Biochemist: The target is a pyridoxamine 5'-phosphate oxidase family protein from Treponema, with this sequence: MAWTQEKALTYAEEAQSAILVTVTEGGLPEVRHVGGYGIVTSEKGAIFYLNTGKDSAKVAQIARNPSVSLIFQHGHQDGLKNVTLYGKARLAAEEERPEAEAAIHKRRPQAVFDDTKVIVKVQVEKIKVLDFSEEVKVQEIKL

The starting binder is this nanobody: EVQLVESGGGLVQAGGSLRLSCVASGITLGSNQLAWYRQPPGNERDWVATIFRKLTFYADSVKGRFTVSRDNAKNTLYLQMNSLEPEDTATYYCWDGYYDIWGQGTLVTVSS

Predicted structure:
């Protein structure tokens, strides 16, 4: 039962939270939990949108270095499975806000989009799936 | 035709100032994430500054000396470069993150 792109993205969308990895100015990875996100699929691939504080360290880091990854876990009930998304991040333009807000609201209906926030857009370039219940335990999907 | 065109580069003495312009045609810069990059001779392209709405971000090497700004009425991105150093010598490129397009670059040479 190989994982499809759709299955992997659904897994990520249904996760309780994600860990976002950014690159600091010194080249070190920095990590934090994020929860105010949504995922959209389109003819141009997959997009991860995140509502976050405009003055946060992650926003400044993304402005310098757009390389990011995200790992998703559902908790301990399913055994060891995870999905990792790799991509390039930027700040979403005004034209992208309706799509982004809809995707985020689907997961977090209480999300607030005020002037203290920005939306980060990640264009997904690669998906990595780890699933120890499969015969082939590691799968990569390039987008 | 969609394009970004940089101008304002040239030869300047150390300690001097230049203002670069990046004029967009065929697109509106609007509130897009916009950035300046530079490529020193024989080196890789480095990030210099980003503007998104009223937020600005700068590389440490230029912080306090360079100012990025945008004039939406003129559809133009600017980079004001003060206290120039020989290490600022590079071809400077503008980038629109929404459209993912680059200008052709403008050369800045800072002599000692």
């Amino acid at each position: 039962m190989a994982w499809t792109q759709e299955k992997a993205l659904t897994y990520a969308e249904e996760a309780q939270s994600a860990i976002l990895v950014t690159v600091t100015e010194g080249g070190l990875p920095e990590v934090r939990h994020v929860g105010g996100y949504g995922i959209v699929t389109s003819e141009k691939g997959a997009i991860f949108y995140l509502n976050t504080g405009k003055d946060s360290a992650k926003v400044a880091q993304i402005a310098r270095n757009p390389s990011v990854s995200l790992i998703f876990q559902h908790g301990h009930q399913d055994g060891l499975k995870n999905v990792t998304l790799y991509g390039k991040a930027r700040l979403a333009a005004e034209e992208e806000r309706p799509e982004a807000e809809a995707a985020i609201h689907k997961r977090r209906p209480q999300a607030v989009f005020d002037d203290t926030k920005v939306i980060v857009k990640v264009q997904v370039e690669k998906i990595k799936v780890l699933d120890f219940s499969e015969e082939v335990k590691v799968q990569e999907i390039k987008l | 035709e969609v394009q970004l065109v940089e101008s304002g580069g040239g030869l300047v003495q150390a300690g001097g100032s230049l203002r670069l312009s990046c004029v967009a045609s065929g697109i509106t810069l609007g509130s897009n994430q916009l950035a300046w990059y530079r490529q020193p001779p024989g080196n890789e392209r480095d990030w210099v500054a980003t503007i998104f709405r009223k937020l600005t971000f700068y590389a440490d090497s230029v912080k306090g000396r360079f100012t990025v700004s945008r004039d939406n009425a003129k559809n133009t991105l600017y980079l004001q470069m003060n206290s120039l150093e020989p290490e600022d010598t590079a071809t400077y490129y503008c980038w629109d993150g929404y459209y993912d397009i680059w200008g052709q670059g403008t050369l800045v040479t800072v002599s000692s």

Structural biologist: The structures, and every verdict on whether binding rises, falls or holds, are computed rather than measured.

Biochemist: Numbering sequentially along each chain, binder Ser31 in CDR1 grazes target Glu94, and the backbone of Gly97 in CDR3 hydrogen-bonds to target Arg90. If you tried Ser31 to Arg with Gly97 to Pro, what would you anticipate for binding?

Structural biologist: A predicted improvement, making this the running best. Pro97 rests against Arg90 in place of the hydrogen bond, while Arg31 still only grazes Glu94. Binder Asn32 now meets target Ala93 and hydrogen-bonds to Glu95 and the Glu94 backbone, though binder Thr50 loses its bond to the target's Ala63 backbone. Proline may steady the loop, but neither swap can take sole credit.

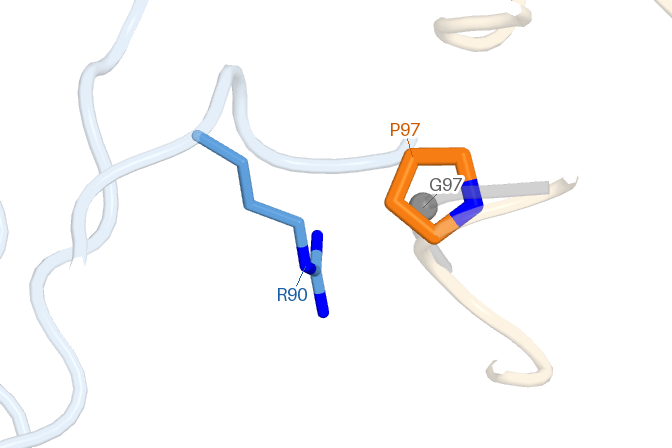
Gly97 to Pro, with the old residue in gray, the new in orange and target Arg90 in blue. Throughout, dashed lines are the polar contacts of just the one model drawn; some don't hold up in repeat predictions, and the text doesn't count them.

Biochemist: Binder Asn32 has those new contacts, and Arg53 in CDR2 hydrogen-bonds to the target's Lys117 backbone, near Arg97. Does Asn32 to Trp with Arg53 to Tyr hurt or help?

Structural biologist: It hurts predicted binding badly, and the mutant cannot be placed reliably on the target. Bulky rings probably cannot reproduce those polar contacts.

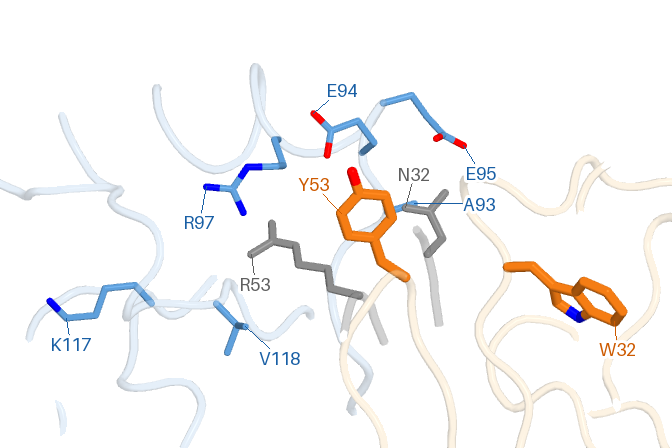
Asn32 to Trp and Arg53 to Tyr, near target Ala93, Glu94, Glu95, Arg97 and Lys117.

Biochemist: Phe57 in CDR2 covers Val59, Ala60 and Ala63 on a target helix, and binder Pro97 leans on Arg90. Would a mutant with Phe57 to Ala and Pro97 to Gly beat the running best?

Structural biologist: Probably not; it is predicted to fall far short, with no dependable binding geometry. Alanine likely leaves that hydrophobic patch uncovered, and restoring glycine may loosen CDR3.

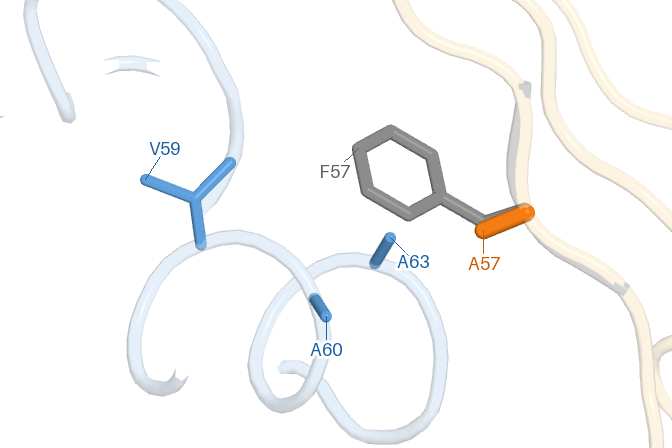
Phe57 to Ala, overlaid on the earlier pose beside target Val59, Ala60 and Ala63.

Biochemist: Phe52 in CDR2 sits against the target's strand residues Leu91 and Val118. What would you expect from Phe52 to Pro?

Structural biologist: A steep decline in predicted binding, and no convincing complex. Losing the ring probably strips cover from those hydrophobic residues, and proline may also distort the loop.

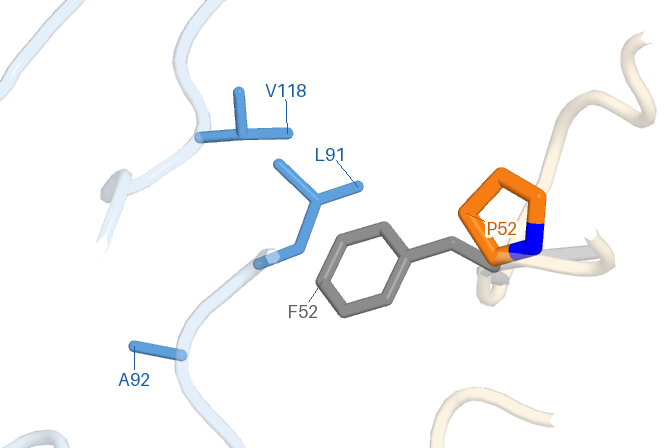
Phe52 to Pro, overlaid on the earlier pose beside target Leu91, Ala92 and Val118.

Biochemist: Thr50 in CDR2 touches target Ala63. Say whether Thr50 to Leu hurts or helps.

Structural biologist: It hurts, by the prediction. Leu50 still touches Ala63, and the backbone of binder Tyr58 gains a hydrogen bond to target Arg64, but binder Lys63 also comes near that arginine. The larger side chain may shift the fit and bring like charges together.

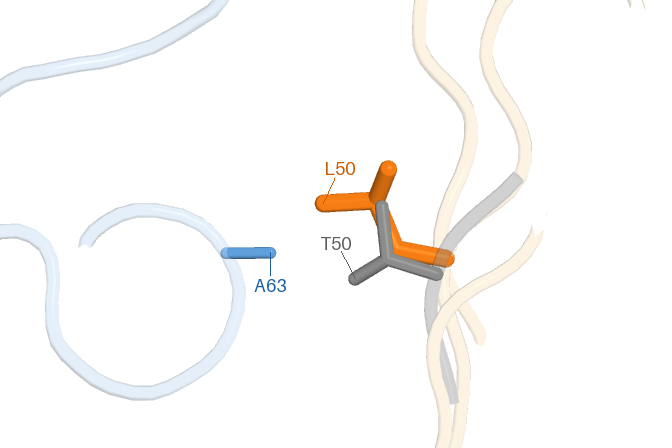
Thr50 to Leu beside target Ala63.

Biochemist: Back to binder Phe52, on target Leu91 and Val118. Assuming Phe52 to Leu were built, would it beat the running best?

Structural biologist: Probably not; computed binding is far worse, and its position on the target is uncertain. Since leucine and proline both fare poorly, I infer that the site needs the ring's size or flat shape as well as hydrophobicity.

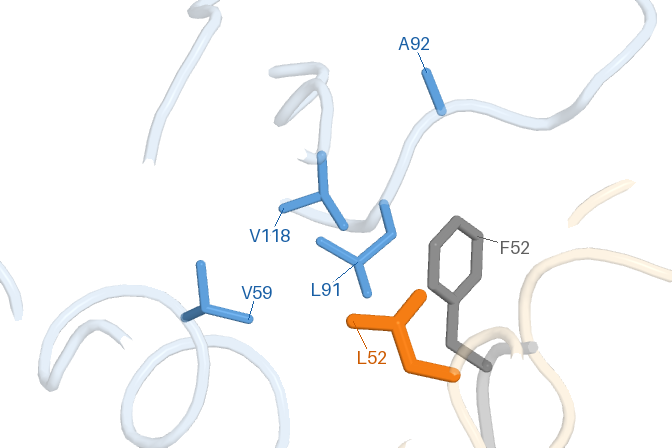
Phe52 to Leu, overlaid on the earlier pose beside target Val59, Leu91, Ala92 and Val118.

Biochemist: Binder Phe57 covers target Val59, Ala60 and Ala63, while Tyr99 in CDR3 has no stable contact. What do you anticipate from Phe57 to Met with Tyr99 to Arg?

Structural biologist: An improvement in modelled binding, so both carry forward. Met57 covers the same patch, and Arg99 brushes target Glu95. Binder Gln33 and Tyr98 settle against target Leu91 and Arg90 respectively, while binder Arg53 loses its Lys117 bond. Flexible methionine may fit the helix well, or arginine may suit the acidic surface nearby; their effects aren't separated.

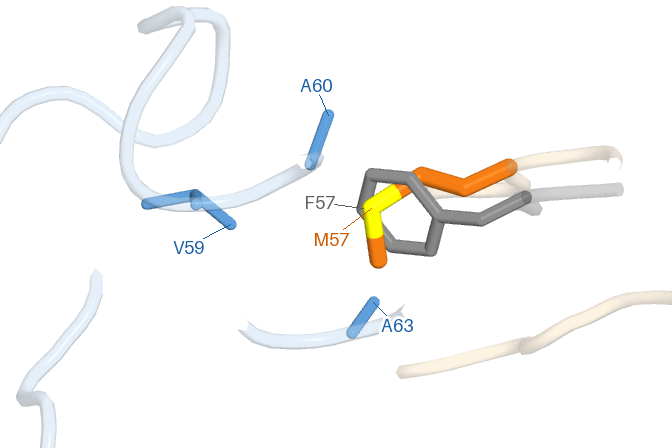
Phe57 to Met beside target Val59, Ala60 and Ala63.

Biochemist: Asp100 in CDR3 makes no lasting contact with the target. Does Asp100 to Glu help or hurt?

Structural biologist: It helps predicted binding and joins the running best. Glu100 makes no lasting contact either, but the binder's framework Trp47 gains a hydrogen bond to the target's Ala63 backbone. The effect seems indirect, and the contacts don't show how it arises.

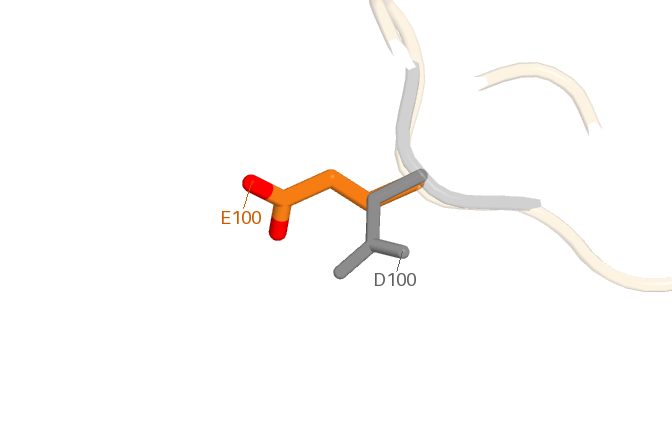
Asp100 to Glu, with no target residue close enough to draw.

Biochemist: Binder Arg53 now forms a salt bridge with target Glu94, though it lies near the target's positive Arg97. Would Arg53 to Leu outdo the running best?

Structural biologist: Probably not; it is expected to bind far less well. Leu53 hardly reaches Glu94, which pairs with binder Arg31 instead. The bridge from position 53 seems to outweigh any repulsion from Arg97, and the substitute bridge apparently cannot compensate.

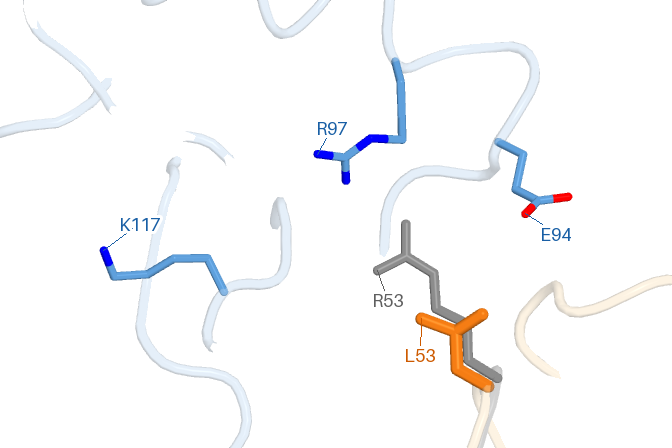
Arg53 to Leu among target Glu94, Arg97 and Lys117.

Biochemist: Binder Met57 spans target Val59, Ala60 and Ala63, and Tyr98 in CDR3 lies against target Arg90, Ala93, Glu95 and Glu96. What would Met57 to Leu with Tyr98 to Gly do?

Structural biologist: I'd expect a large decline. Leu57 misses Ala63, and Gly98 only skims Arg90. The binder also loses Trp47's hydrogen bond and Leu55's contact with target Lys54. Removing the broad tyrosine ring is a plausible cause, though branched leucine may contribute.

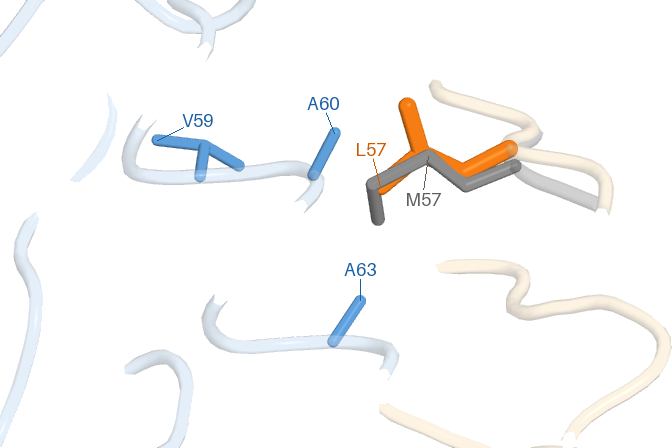
Met57 to Leu beside target Val59, Ala60 and Ala63.

Biochemist: Ala59 in CDR2 has no consistent target contact. Say whether Ala59 to Gln hurts or helps.

Structural biologist: Neither; predicted binding is about the same, so alanine stays. Gln59 just reaches target Glu25, probably too lightly to matter.

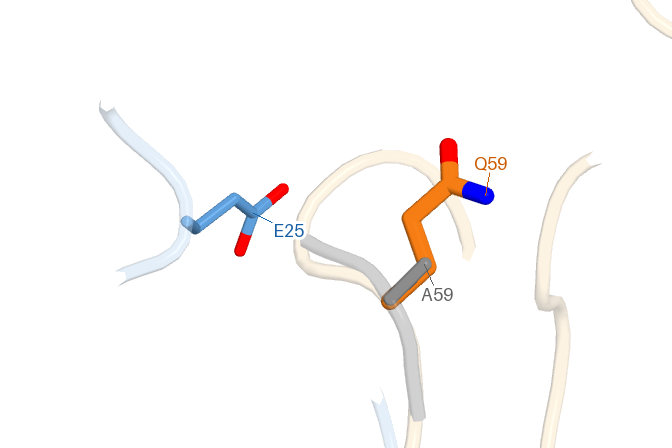
Ala59 to Gln near target Glu25.

Biochemist: Binder Arg53 pairs with target Glu94, and binder Tyr98 covers Arg90, Ala93, Glu95 and Glu96. Would Arg53 to Phe with Tyr98 to Phe beat the running best?

Structural biologist: Probably not; the prediction puts it far behind. Phe53 finds no stable partner, while Phe98 keeps the tyrosine's contacts except Glu95. The missing salt bridge could explain this, as with leucine at 53, but the lost hydroxyl may matter too.

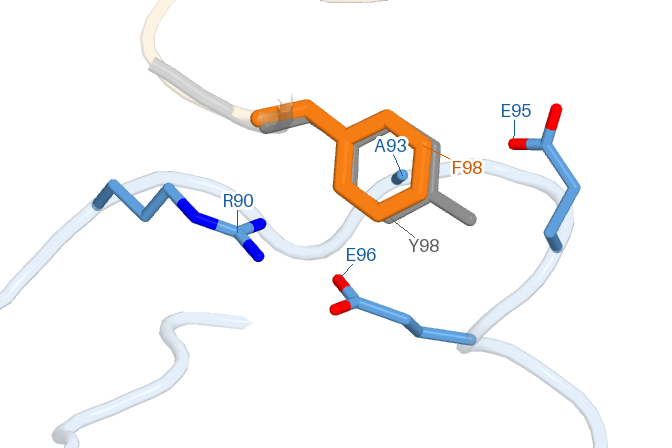
Tyr98 to Phe against target Arg90, Ala93, Glu95 and Glu96.

Biochemist: With binder Arg53 bridging to target Glu94 and binder Pro97 resting on Arg90, what would you anticipate from Arg53 to Leu plus Pro97 to Ser?

Structural biologist: A sharp decline in computed binding. Leu53 lies against Glu94, Ser97 against Arg90, and binder Arg31 again takes up a salt bridge. The binder loses Trp47's hydrogen bond, Leu55's contact with Lys54 and Tyr98's with Glu95. Leu53 was very costly alone, so serine's share is unclear.

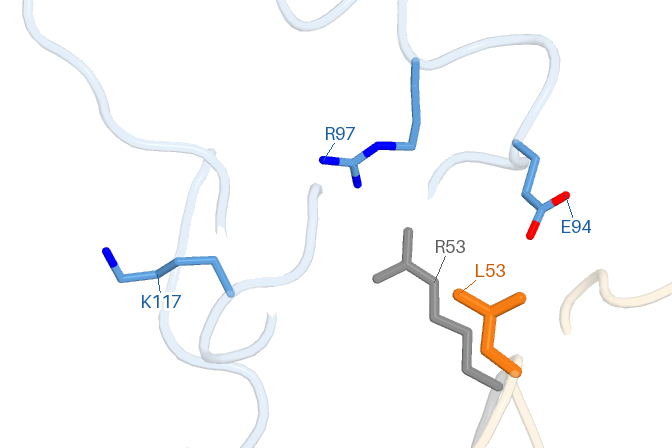
Arg53 to Leu near target Glu94, Arg97 and Lys117.

Biochemist: Leu55 in CDR2 touches Lys54 in a target loop, and binder Met57 covers Val59, Ala60 and Ala63. Does Leu55 to Gly with Met57 to Glu help or hurt?

Structural biologist: It hurts greatly in the prediction, leaving no trustworthy arrangement of the pair. Glycine removes a packing side chain, and glutamate would put charge on a hydrophobic patch; either could be responsible.

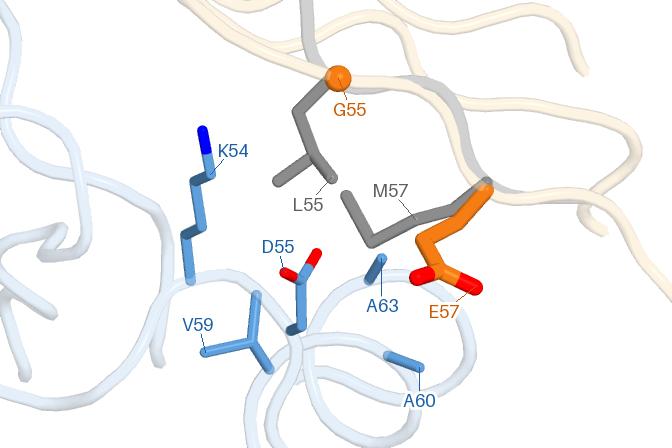
Leu55 to Gly and Met57 to Glu, overlaid on the earlier pose beside target Lys54, Asp55, Val59, Ala60 and Ala63.

Biochemist: Binder Phe52 contacts target Leu91 and Val118, next to Arg53's bridge to target Glu94. If Phe52 to Glu with Arg53 to Leu were built, would it overtake the running best?

Structural biologist: Probably not; modelled binding falls far short. Glu52 keeps Leu91 but loses Val118, and Leu53 has no steady partner. Target Ala63 also loses its bond to binder Trp47 and its contact with Thr50. Charge against hydrophobic strands may compound the loss of the salt bridge.

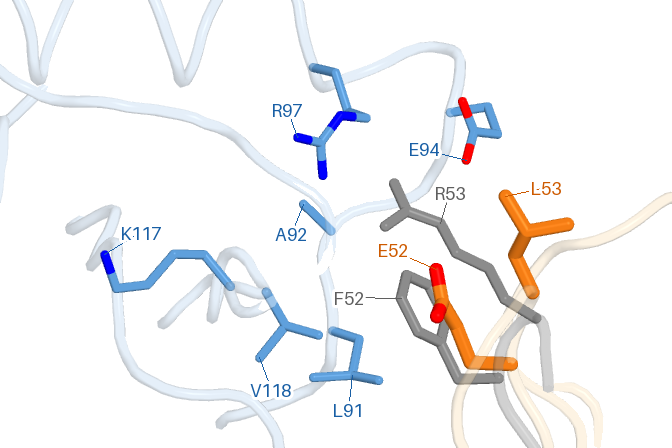
Phe52 to Glu and Arg53 to Leu, near target Leu91, Glu94, Arg97 and Val118.

Biochemist: Binder Leu55 leans on target Lys54, and binder Arg99 brushes Glu95. What do you expect from Leu55 to Pro with Arg99 to Asn?

Structural biologist: A large predicted decline, with the complex too uncertain to read contacts from. Proline may bend CDR2 unfavorably, and asparagine gives up a positive charge near the target's glutamates, but I can't apportion the effect.

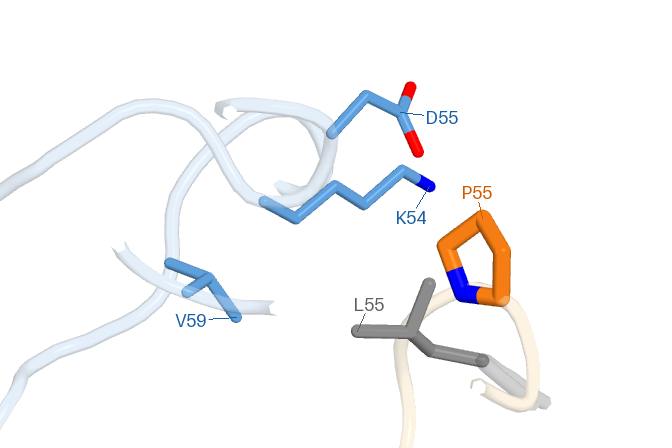
Leu55 to Pro, overlaid on the earlier pose beside target Lys54, Asp55 and Val59.

Biochemist: Take binder Arg99 alone, with its light touch on target Glu95. Does Arg99 to Lys hurt or help?

Structural biologist: It hurts computed binding. Lys99 has no stable contact. Binder Tyr98 gains a hydrogen bond to the target's Leu91 backbone but leaves Glu95 and Glu96, and binder Trp47's bond disappears. Charge alone seems insufficient; arginine's reach may help position CDR3.

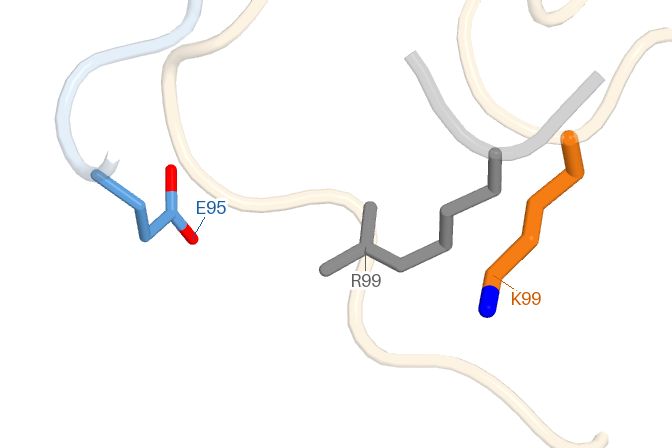
Arg99 to Lys near target Glu95.

Biochemist: Binder Phe52 sits on target Leu91 and Val118, and binder Tyr98 on Arg90, Ala93, Glu95 and Glu96. Would Phe52 to Leu with Tyr98 to Arg beat the running best?

Structural biologist: Probably not; it is predicted to be far weaker, with no clear placement on the target. Leu52 did that by itself, so this says little about arginine at 98.

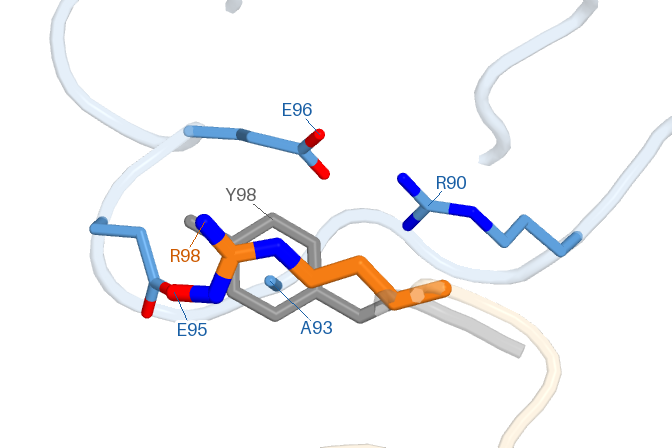
Tyr98 to Arg beside target Arg90, Ala93, Glu95 and Glu96.

Biochemist: Which design is best overall?

Structural biologist: The one carrying Ser31 to Arg, Phe57 to Met, Gly97 to Pro, Tyr99 to Arg and Asp100 to Glu. It is predicted to bind far better than the starting nanobody, with a confidently modelled interface. Its sequence is: EVQLVESGGGLVQAGGSLRLSCVASGITLGRNQLAWYRQPPGNERDWVATIFRKLTMYADSVKGRFTVSRDNAKNTLYLQMNSLEPEDTATYYCWDPYREIWGQGTLVTVSS

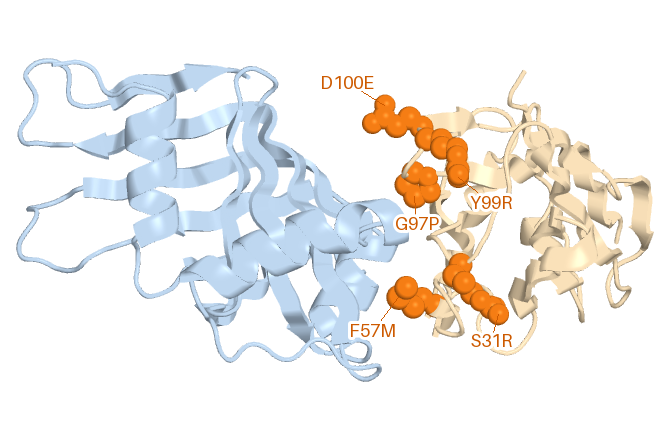
The final complex, with the target pale blue, the binder pale orange and side chains that differ from the start as orange spheres.

Biochemist: So what does this target want from a binder?

Structural biologist: The predictions favor a CDR2 that combines hydrophobic cover with a salt bridge. Single swaps argue most clearly for phenylalanine at 52, over target Leu91 and Val118, and arginine at 53, paired with Glu94. Methionine or phenylalanine at 57 suits the helix patch of Val59, Ala60 and Ala63, and leucine at 55 suits Lys54, though that evidence comes from paired swaps. Binder Trp47 and the compact Thr50 sit against target Ala63.

In CDR1, Asn32 and Gln33 supply hydrogen bonds along the target's Leu91 to Glu95 stretch. In CDR3, the favored design sets Pro97 against target Arg90 and Tyr98 across Arg90, Ala93, Glu95 and Glu96, though neither was changed alone. Arginine is preferred to lysine at 99 and glutamate to aspartate at 100, despite little or no direct contact.

The predictions advise against losing the ring at 52, making 53 hydrophobic or enlarging 50 to leucine. More tentatively, they disfavor a bulky ring at 32, glycine or proline at 55, a tiny or acidic residue at 57, and stripping the side chain from 98.